The target was the Ricin B lectin domain-containing protein from Ceratobasidium sp. AG-Ba.

Target sequence: MSLSDGTYRIYNTDVTTPLGSPLYVSQSGNQIIVSGFSNDIIEAKGTKDEKYTLQFSRNGRYIIARDGRLQFGTKPYEWRIFKIDTDKWKIVATAEDLCLFIPQSATSGSRILLLPQQGLHGQFWNFE

Starting minibinder sequence: KKFVEWTLEERRDDFKEQAKKVKAYADKLKAEGKNDEDFKGVEFDLEFIKDDIKELEEEIAAAQ

Computed backbone of the complex, before any changes:
């Protein structure tokens, strides 16, 4: 089924901190990163055809793809977000066919990457 | 209860409790002489959650 419109914490389903906490999508300065703790709530708003804008509630910045990288934007970007399994979603850049990804070596403070869809474990996210 | 349904005060109080756990673990790793990537991630989280608590306290104050 499709993701419901709403506000979420978004976390990686495969990579955790040493204390066992999930790694959440977060912001630090001008970087989009993962962290073991986050007060960042993200608004997911459906537009059409499994496409969604993602916006940080705290400061209104959108999560966008530009030049093959995650960046902040003042205008929304349409992400393809679709379910792979119970509590597992992929987040894919519509124009570039790249997904949000973190490597198994990621720690708190690591930047979230955009990589091609290649069955990598670090590309699955939960919306809580 | 889901996190998004928590009040600002509930988030702040929970983050303070989690900060105690993160600090205790960081102190343990420091006492063991650890200086690997896991330790650096724990230190990042300790600073990150302190900033989050500060922001929550400011938001709580502004809501009055």
């Amino acid at each position: 089924m499709s993701l419901s419109d709403g506000t979420y914490r978004i976390y990686n389903t495969d990579v955790t901190t040493p204390l066992g906490s999930p790694l959440y999508v977060s912001q630090s300065g001008n970087q989009i990163i993962v962290s073991g703790f986050s007060n960042d709530i993200i608004e997911a708003k459906g537009t059409k055809d499994e496409k969604y804008t993602l916006q940080f509630s705290r400061n209104g910045r959108y999560i966008i793809a530009r030049d093959g990288r995650l960046q902040f934007g003042t205008k929304p970007y349409e992400w393809r977000i679709f379910k792979i399994d119970t509590d597992k979603w992929k987040i894919v850049a519509t124009a570039e066919d790249l997904c949000l990804f973190i490597p198994q070596s990621a720690t708190s403070g690591s930047r979230i990457l955009l990589l091609p869809q290649q069955g990598l474990h670090g590309q699955f996210w939960n919306f809580e | 209860k889901k996190f998004v349904e928590w009040t600002l005060e509930e988030r702040r109080d929970d983050f303070k409790e989690q900060a105690k756990k993160v600090k205790a673990y960081a102190d343990k790793l420091k006492a063991e002489g650890k200086n690997d990537e896991d330790f650096k991630g724990v230190e990042f989280d300790l600073e990150f959650i302190k900033d989050d608590i500060k922001e929550l306290e400011e938001e709580i104050a502004a809501a009055q």

Every structure and outcome here was predicted by computer, and nothing was measured in a laboratory.

Step 1 made the binder replacements F3Y and L56V, and the complex was predicted to hold together less tightly than with the starting design. The binder's loop residue F3 had rested against target R9 and I41, and L56, in helix 2, against target N39. Tyrosine adds a hydroxyl and valine shortens the reach, but the variant could not be placed reliably, so neither could be singled out. Both were dropped.

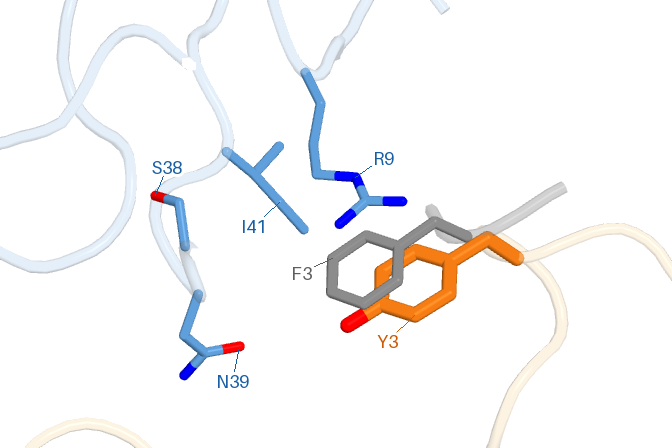
F3Y overlaid on the earlier pose near target R9 and I41, with the old side chain gray, the new one orange and target residues blue. These views use one predicted model apiece and draw its polar contacts as dashes; the discussion ignores those that don't recur across predictions.

Step 2 introduced E37D and L56Q in helix 2, and the variant was expected to bind less tightly than the starting design, which was retained. Binder E37 had made no lasting contact, whereas L56 had touched target N39. Losing that nonpolar contact may have mattered, although there was no dependable bound structure to check.

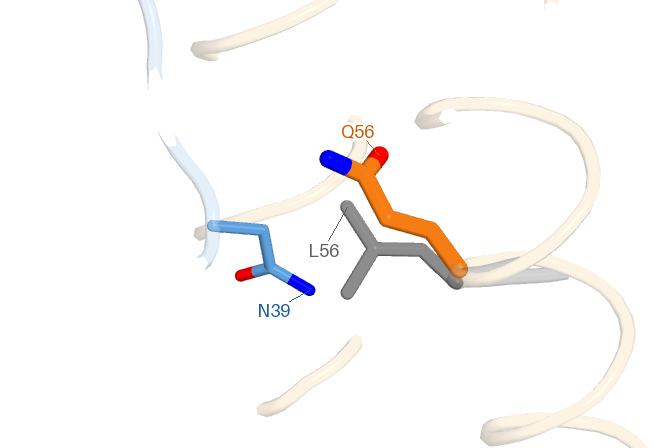
L56Q overlaid on the earlier pose beside target N39.

Step 3 brought V4M and Q18M, and the binder's modelled hold on the target became looser. In the loop, V4 had sat against target Y8 and I41; in helix 1, Q18 had leaned on target F37. Flexible methionines may have fitted these surfaces poorly, but the variant's position was uncertain. The starting design stayed.

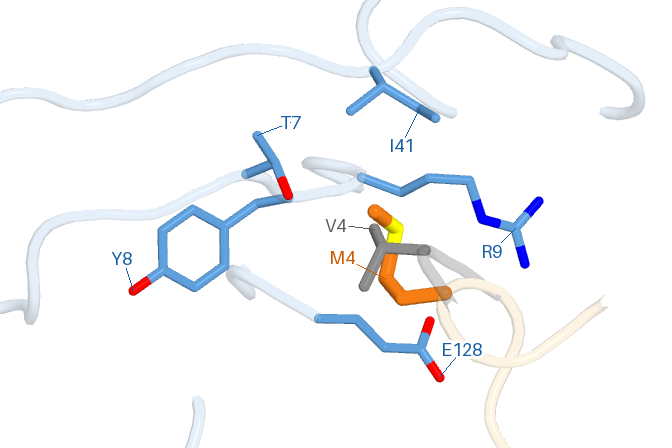
V4M with target T7, Y8, R9 and I41.

Step 4 combined Y25L and F48K, which in the prediction probably enhanced recognition of the target by a large margin. In helix 1, L25 kept the tyrosine's contact with target L19 and gave up P18. In helix 2, F48 had lain across target S26, S35 and F37. K48 still touched S35 and F37, while hydrogen bonding to S26 and forming a salt bridge with target D40, despite the like charge of target R58 nearby.

Lysine plausibly suited this polar patch better than a ring, though its share of the gain was not isolated. Elsewhere, binder V42 reached target P18 and binder D52 reached target F37, while binder Q18 left F37 and binder D45 lost its hydrogen bond to S35. Both replacements were carried forward.

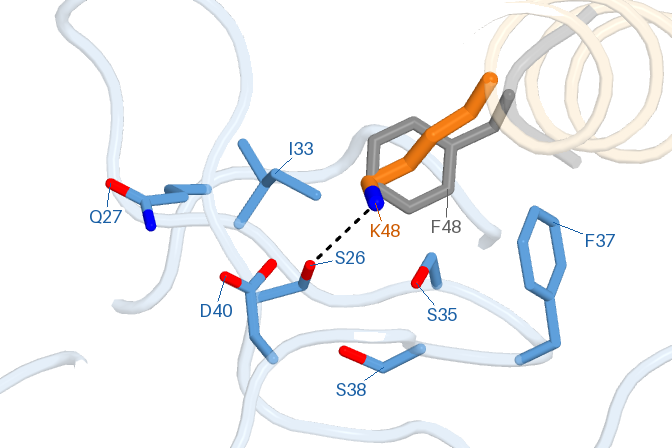
F48K among target S26, S35, F37 and D40.

Step 5 placed G41S and I49F in helix 2, and the computed effect on binding was unfavorable. G41 had only grazed target T107 and S108; serine touched P18 and T107 and hydrogen bonded to S108, including its backbone. F49 met target F37 as isoleucine had, but binder D45 lost its contact there, perhaps crowded by the added ring. New hydrogen bonds did not guarantee a better design, and the pair was discarded.

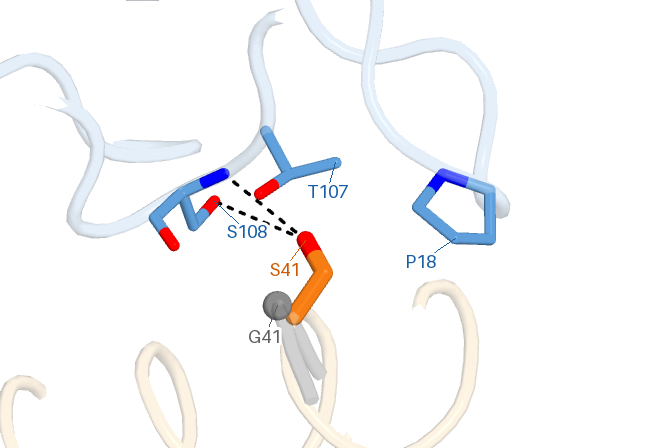
G41S beside target P18, T107 and S108.

Step 6 compared a variant carrying F3H and V42W with the best design so far, and its predicted binding was judged far worse. F3 had covered target R9 and I41, and V42, in helix 2, had touched target P18. Histidine is more polar than phenylalanine and tryptophan much bulkier than valine, so either could have spoiled the fit. No trustworthy arrangement emerged, and neither was kept.

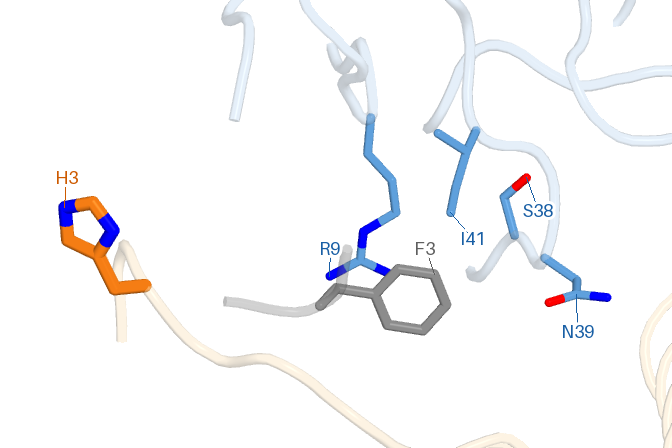
F3H overlaid on the earlier pose near target R9 and I41.

Step 7 made F44K and K48R in helix 2, and the modelled complex was far less tightly bound than that of the best design so far. F44 had spread over target S28, I33, S108 and G109, a surface that a charged chain would probably cover less well. Arginine might also have disturbed the bonds from K48 to target S26 and D40. Without a reliable structure these remained guesses, and both replacements were rejected.

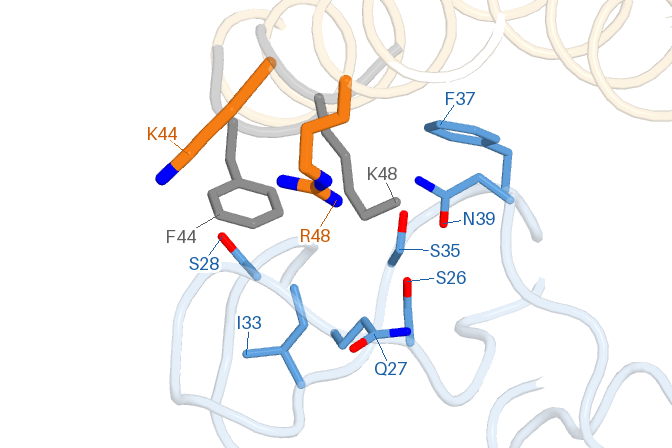
K48R and F44K with target S26, S28, I33, S35 and F37.

Step 8 introduced D38T and I49L in helix 2, and the variant was expected to bind more tightly than the best design so far. Each position kept its target partner, P18 for T38 and F37 for L49. Around target F37, binder Q18 and V22 gained contact as F15, K48 and D52 lost it, and binder F3 newly reached target N39. Removing a charge beside proline, or reshaping the side chain against F37, may have helped the helices settle. Both replacements were kept.

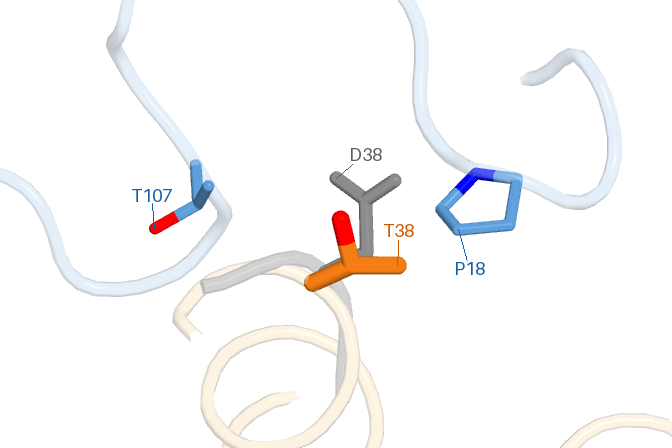
D38T beside target P18 and T107.

Step 9 brought D51E and D52F to helix 2, and the predicted hold on the target became tighter. Position 51 had no stable contact before or after. D52 had touched target N39 and formed a salt bridge with R58, whereas F52 lay against target S38, N39 and R58. Binder K48 exchanged its contacts with target S26, S35 and D40 for a hydrogen bond to the Q27 backbone. Broader packing may have outweighed the lost salt bridges, though D52F was never tried alone. Both went forward.

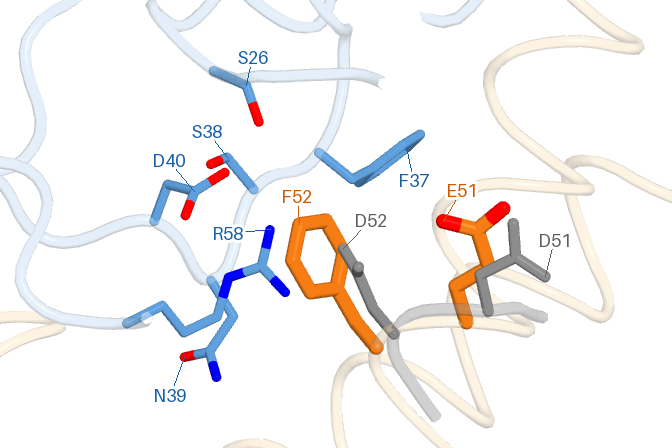
D52F and D51E with target S38, N39, D40 and R58.

Step 10 combined F3I and F52L, which as modelled probably impaired recognition severely. I3 kept target R9 and I41, lost N39, and added Y8 and a hydrogen bond from its backbone to T7, while neighboring binder V4 came away from Y8 and I41. L52 touched target F37 and N39 but no longer S38 or R58. The two rings may have supported a fit that these smaller side chains together could not. Both phenylalanines stayed.

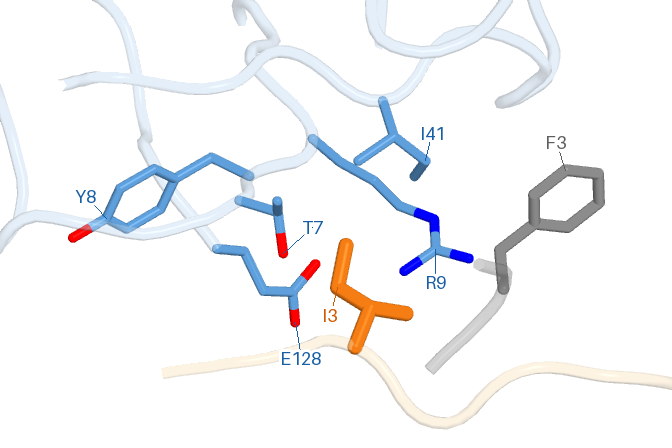
F3I near target T7, Y8, R9 and I41, with the old binder overlaid on the new pose.

Step 11 made V22L and D45L, and the computed effect on binding was strongly unfavorable. V22, in helix 1, and D45, in helix 2, had both touched target F37, and D45 had hydrogen bonded to target S108 and the G36 backbone. A leucine side chain cannot make those bonds, a likely cost, although extra bulk at position 22 could also have contributed. The variant had no well-defined placement and was dropped.

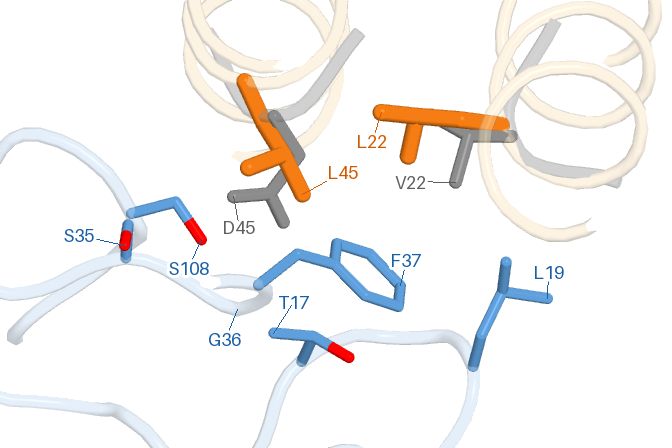
D45L and V22L overlaid on the earlier pose near target G36, F37 and S108.

Step 12 compared a variant carrying E37D and F52I with the best design so far, and its predicted binding was judged about equivalent. Binder position 37 only brushed target T107 either way. I52 retained target S38 and N39 without R58, and binder K48 regained its hydrogen bond to target S26. A ring at position 52 therefore seemed dispensable, but neither replacement was adopted.

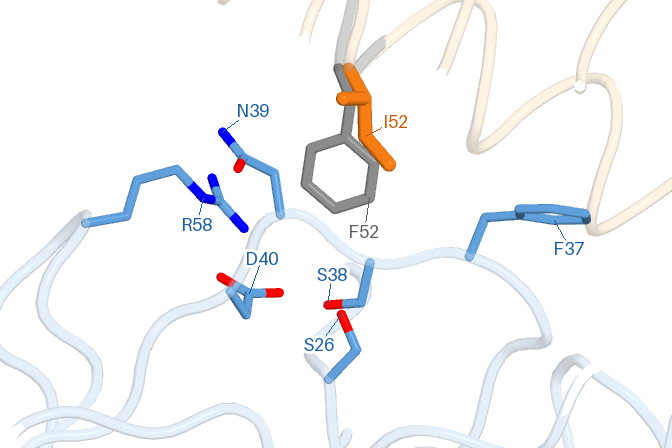
F52I with target S38, N39 and R58.

Step 13 put F3Q and V4Y in the binder's loop, and the complex was predicted to be far less tight. Q3 hydrogen bonded to target R9 in place of the ring's packing against R9, N39 and I41. Y4 kept target I41 but lost Y8. Binder Q18 and V22 also left target F37, which suggested that changes in the loop could shift helix 1. The pair was set aside.

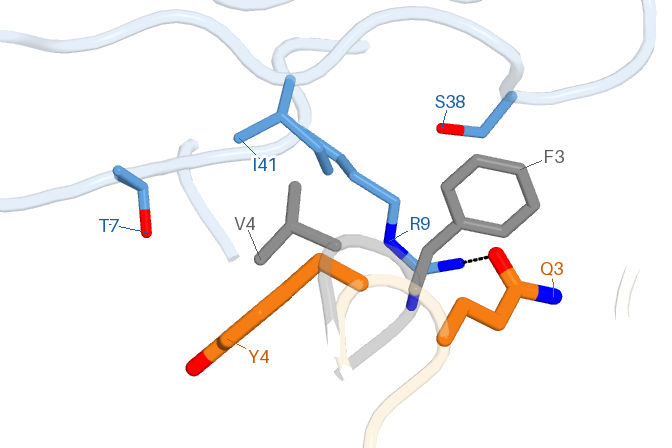
F3Q and V4Y near target R9 and I41, with the old binder overlaid on the new pose.

Step 14 introduced Q18A and E37H, and the variant was expected to bind far less tightly than the best design so far. Alanine removed most of a side chain that had rested on target F37, while histidine replaced a negative charge at the fringe, near target T107. Lost packing or altered charge could have been responsible, but the bound structure was too uncertain to tell. Neither was retained.

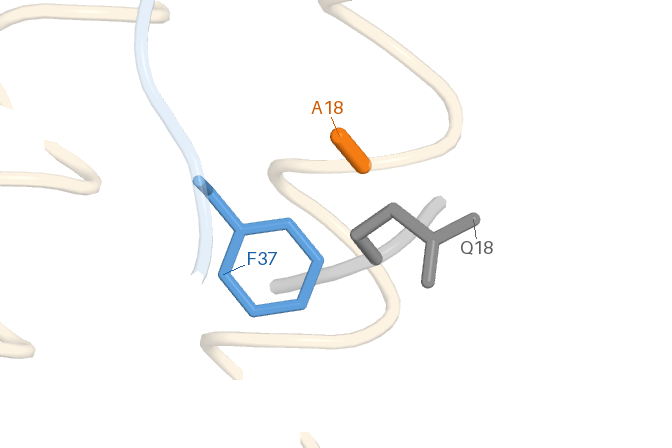
Q18A overlaid on the earlier pose beside target F37.

Step 15 brought D45E and L56K, and the modelled hold became much looser. E45 hydrogen bonded to the backbone of target G36 and F37, but only touched S108, to which aspartate had bonded. K56, like leucine, scarcely reached target N39. Binder R11 lost its hydrogen bond to N39, and binder V4 and V42 lost target Y8 and P18, respectively. The longer acid may have displaced the binder, though the added lysine could not be excluded. Both were dropped.

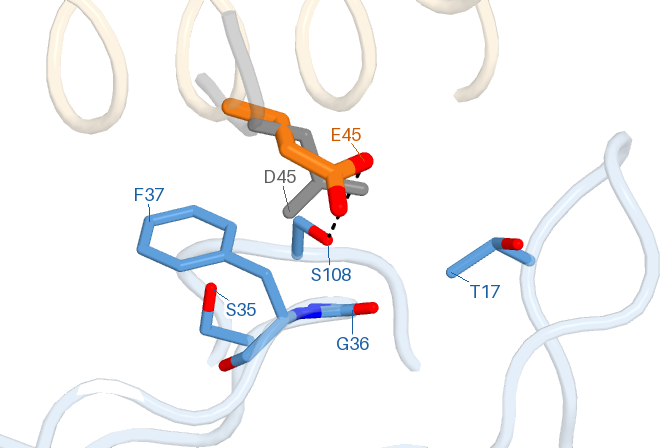
D45E among target G36, F37 and S108.

Step 16 combined Q18R and V42A, which in the prediction probably left recognition about the same. R18 lay against target F37 as glutamine had, suggesting that either long side chain could supply this contact. A42 lost the valine's contact with target P18, and binder F52 gained one with target D40. The best design so far was unchanged.

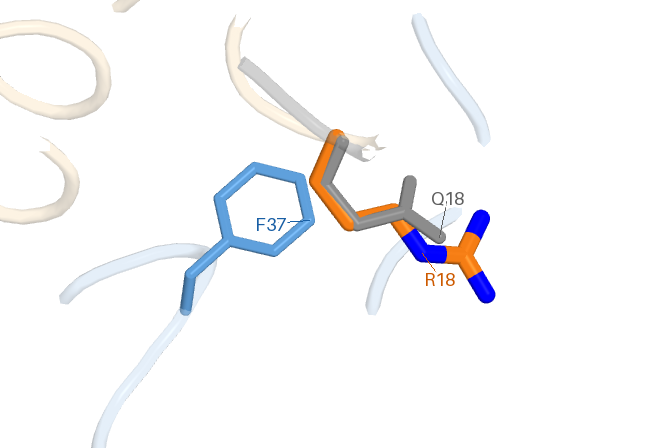
Q18R beside target F37.

Step 17 compared a variant carrying F3W and L49V with the best design so far, and its computed binding was judged far worse. W3 added target S38 to the phenylalanine's partners, and V49 still met target F37. However, binder V4, F15 and F52 lost target Y8, S38 and R58, respectively. A larger ring in the loop or a shorter side chain in helix 2 may have tilted the binder. Neither was kept.

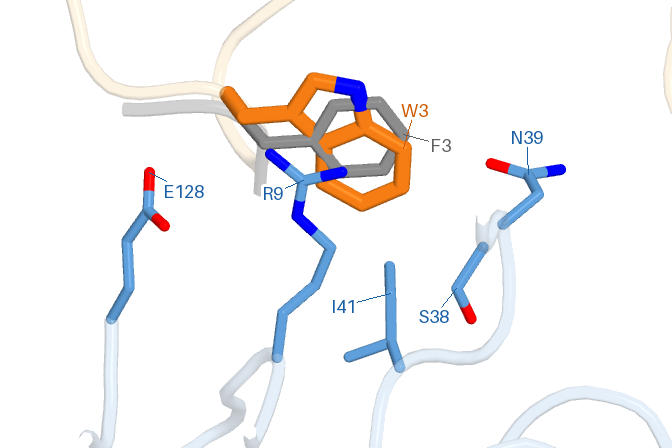
F3W with target R9, S38, N39 and I41.

The best design overall came from step 9. It carried Y25L, D38T, F48K, I49L, D51E and D52F, and was predicted to bind far better than the start.

Final sequence: KKFVEWTLEERRDDFKEQAKKVKALADKLKAEGKNDETFKGVEFDLEKLKEFIKELEEEIAAAQ

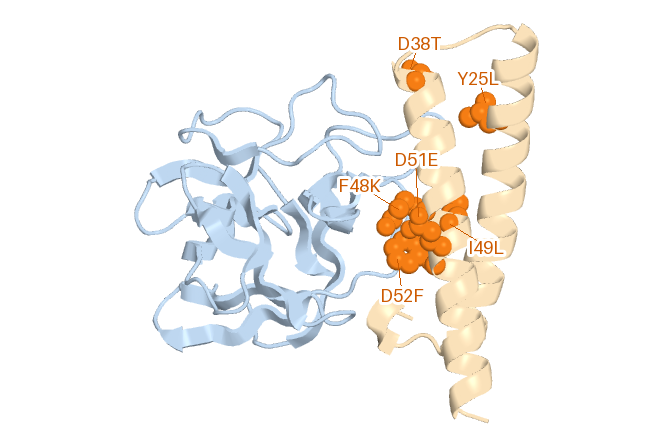
The whole final complex, with the target pale blue, the binder pale orange and side chains that differ from the start as orange spheres.

The predictions favored a binder that surrounded target F37 with nonpolar V22 and L49 and a long side chain at position 18, while a short acid, D45, bonded to target G36 and S108. They favored F3 and V4 over target Y8, R9 and I41, and the F44 ring over the patch around target I33. Binder R11, F15 and a hydrophobic residue at position 52, phenylalanine or isoleucine, held target N39. Lysine at position 48 appeared to suit its polar surroundings, while L25 and T38 met target L19 and P18.

The predictions disfavored variants that replaced binder F3, lengthened D45 or made it nonpolar, put a charge at position 44, trimmed position 18 to alanine, or placed rings at positions 42 or 49. Because replacements always came in pairs, each preference for a single position remained an inference.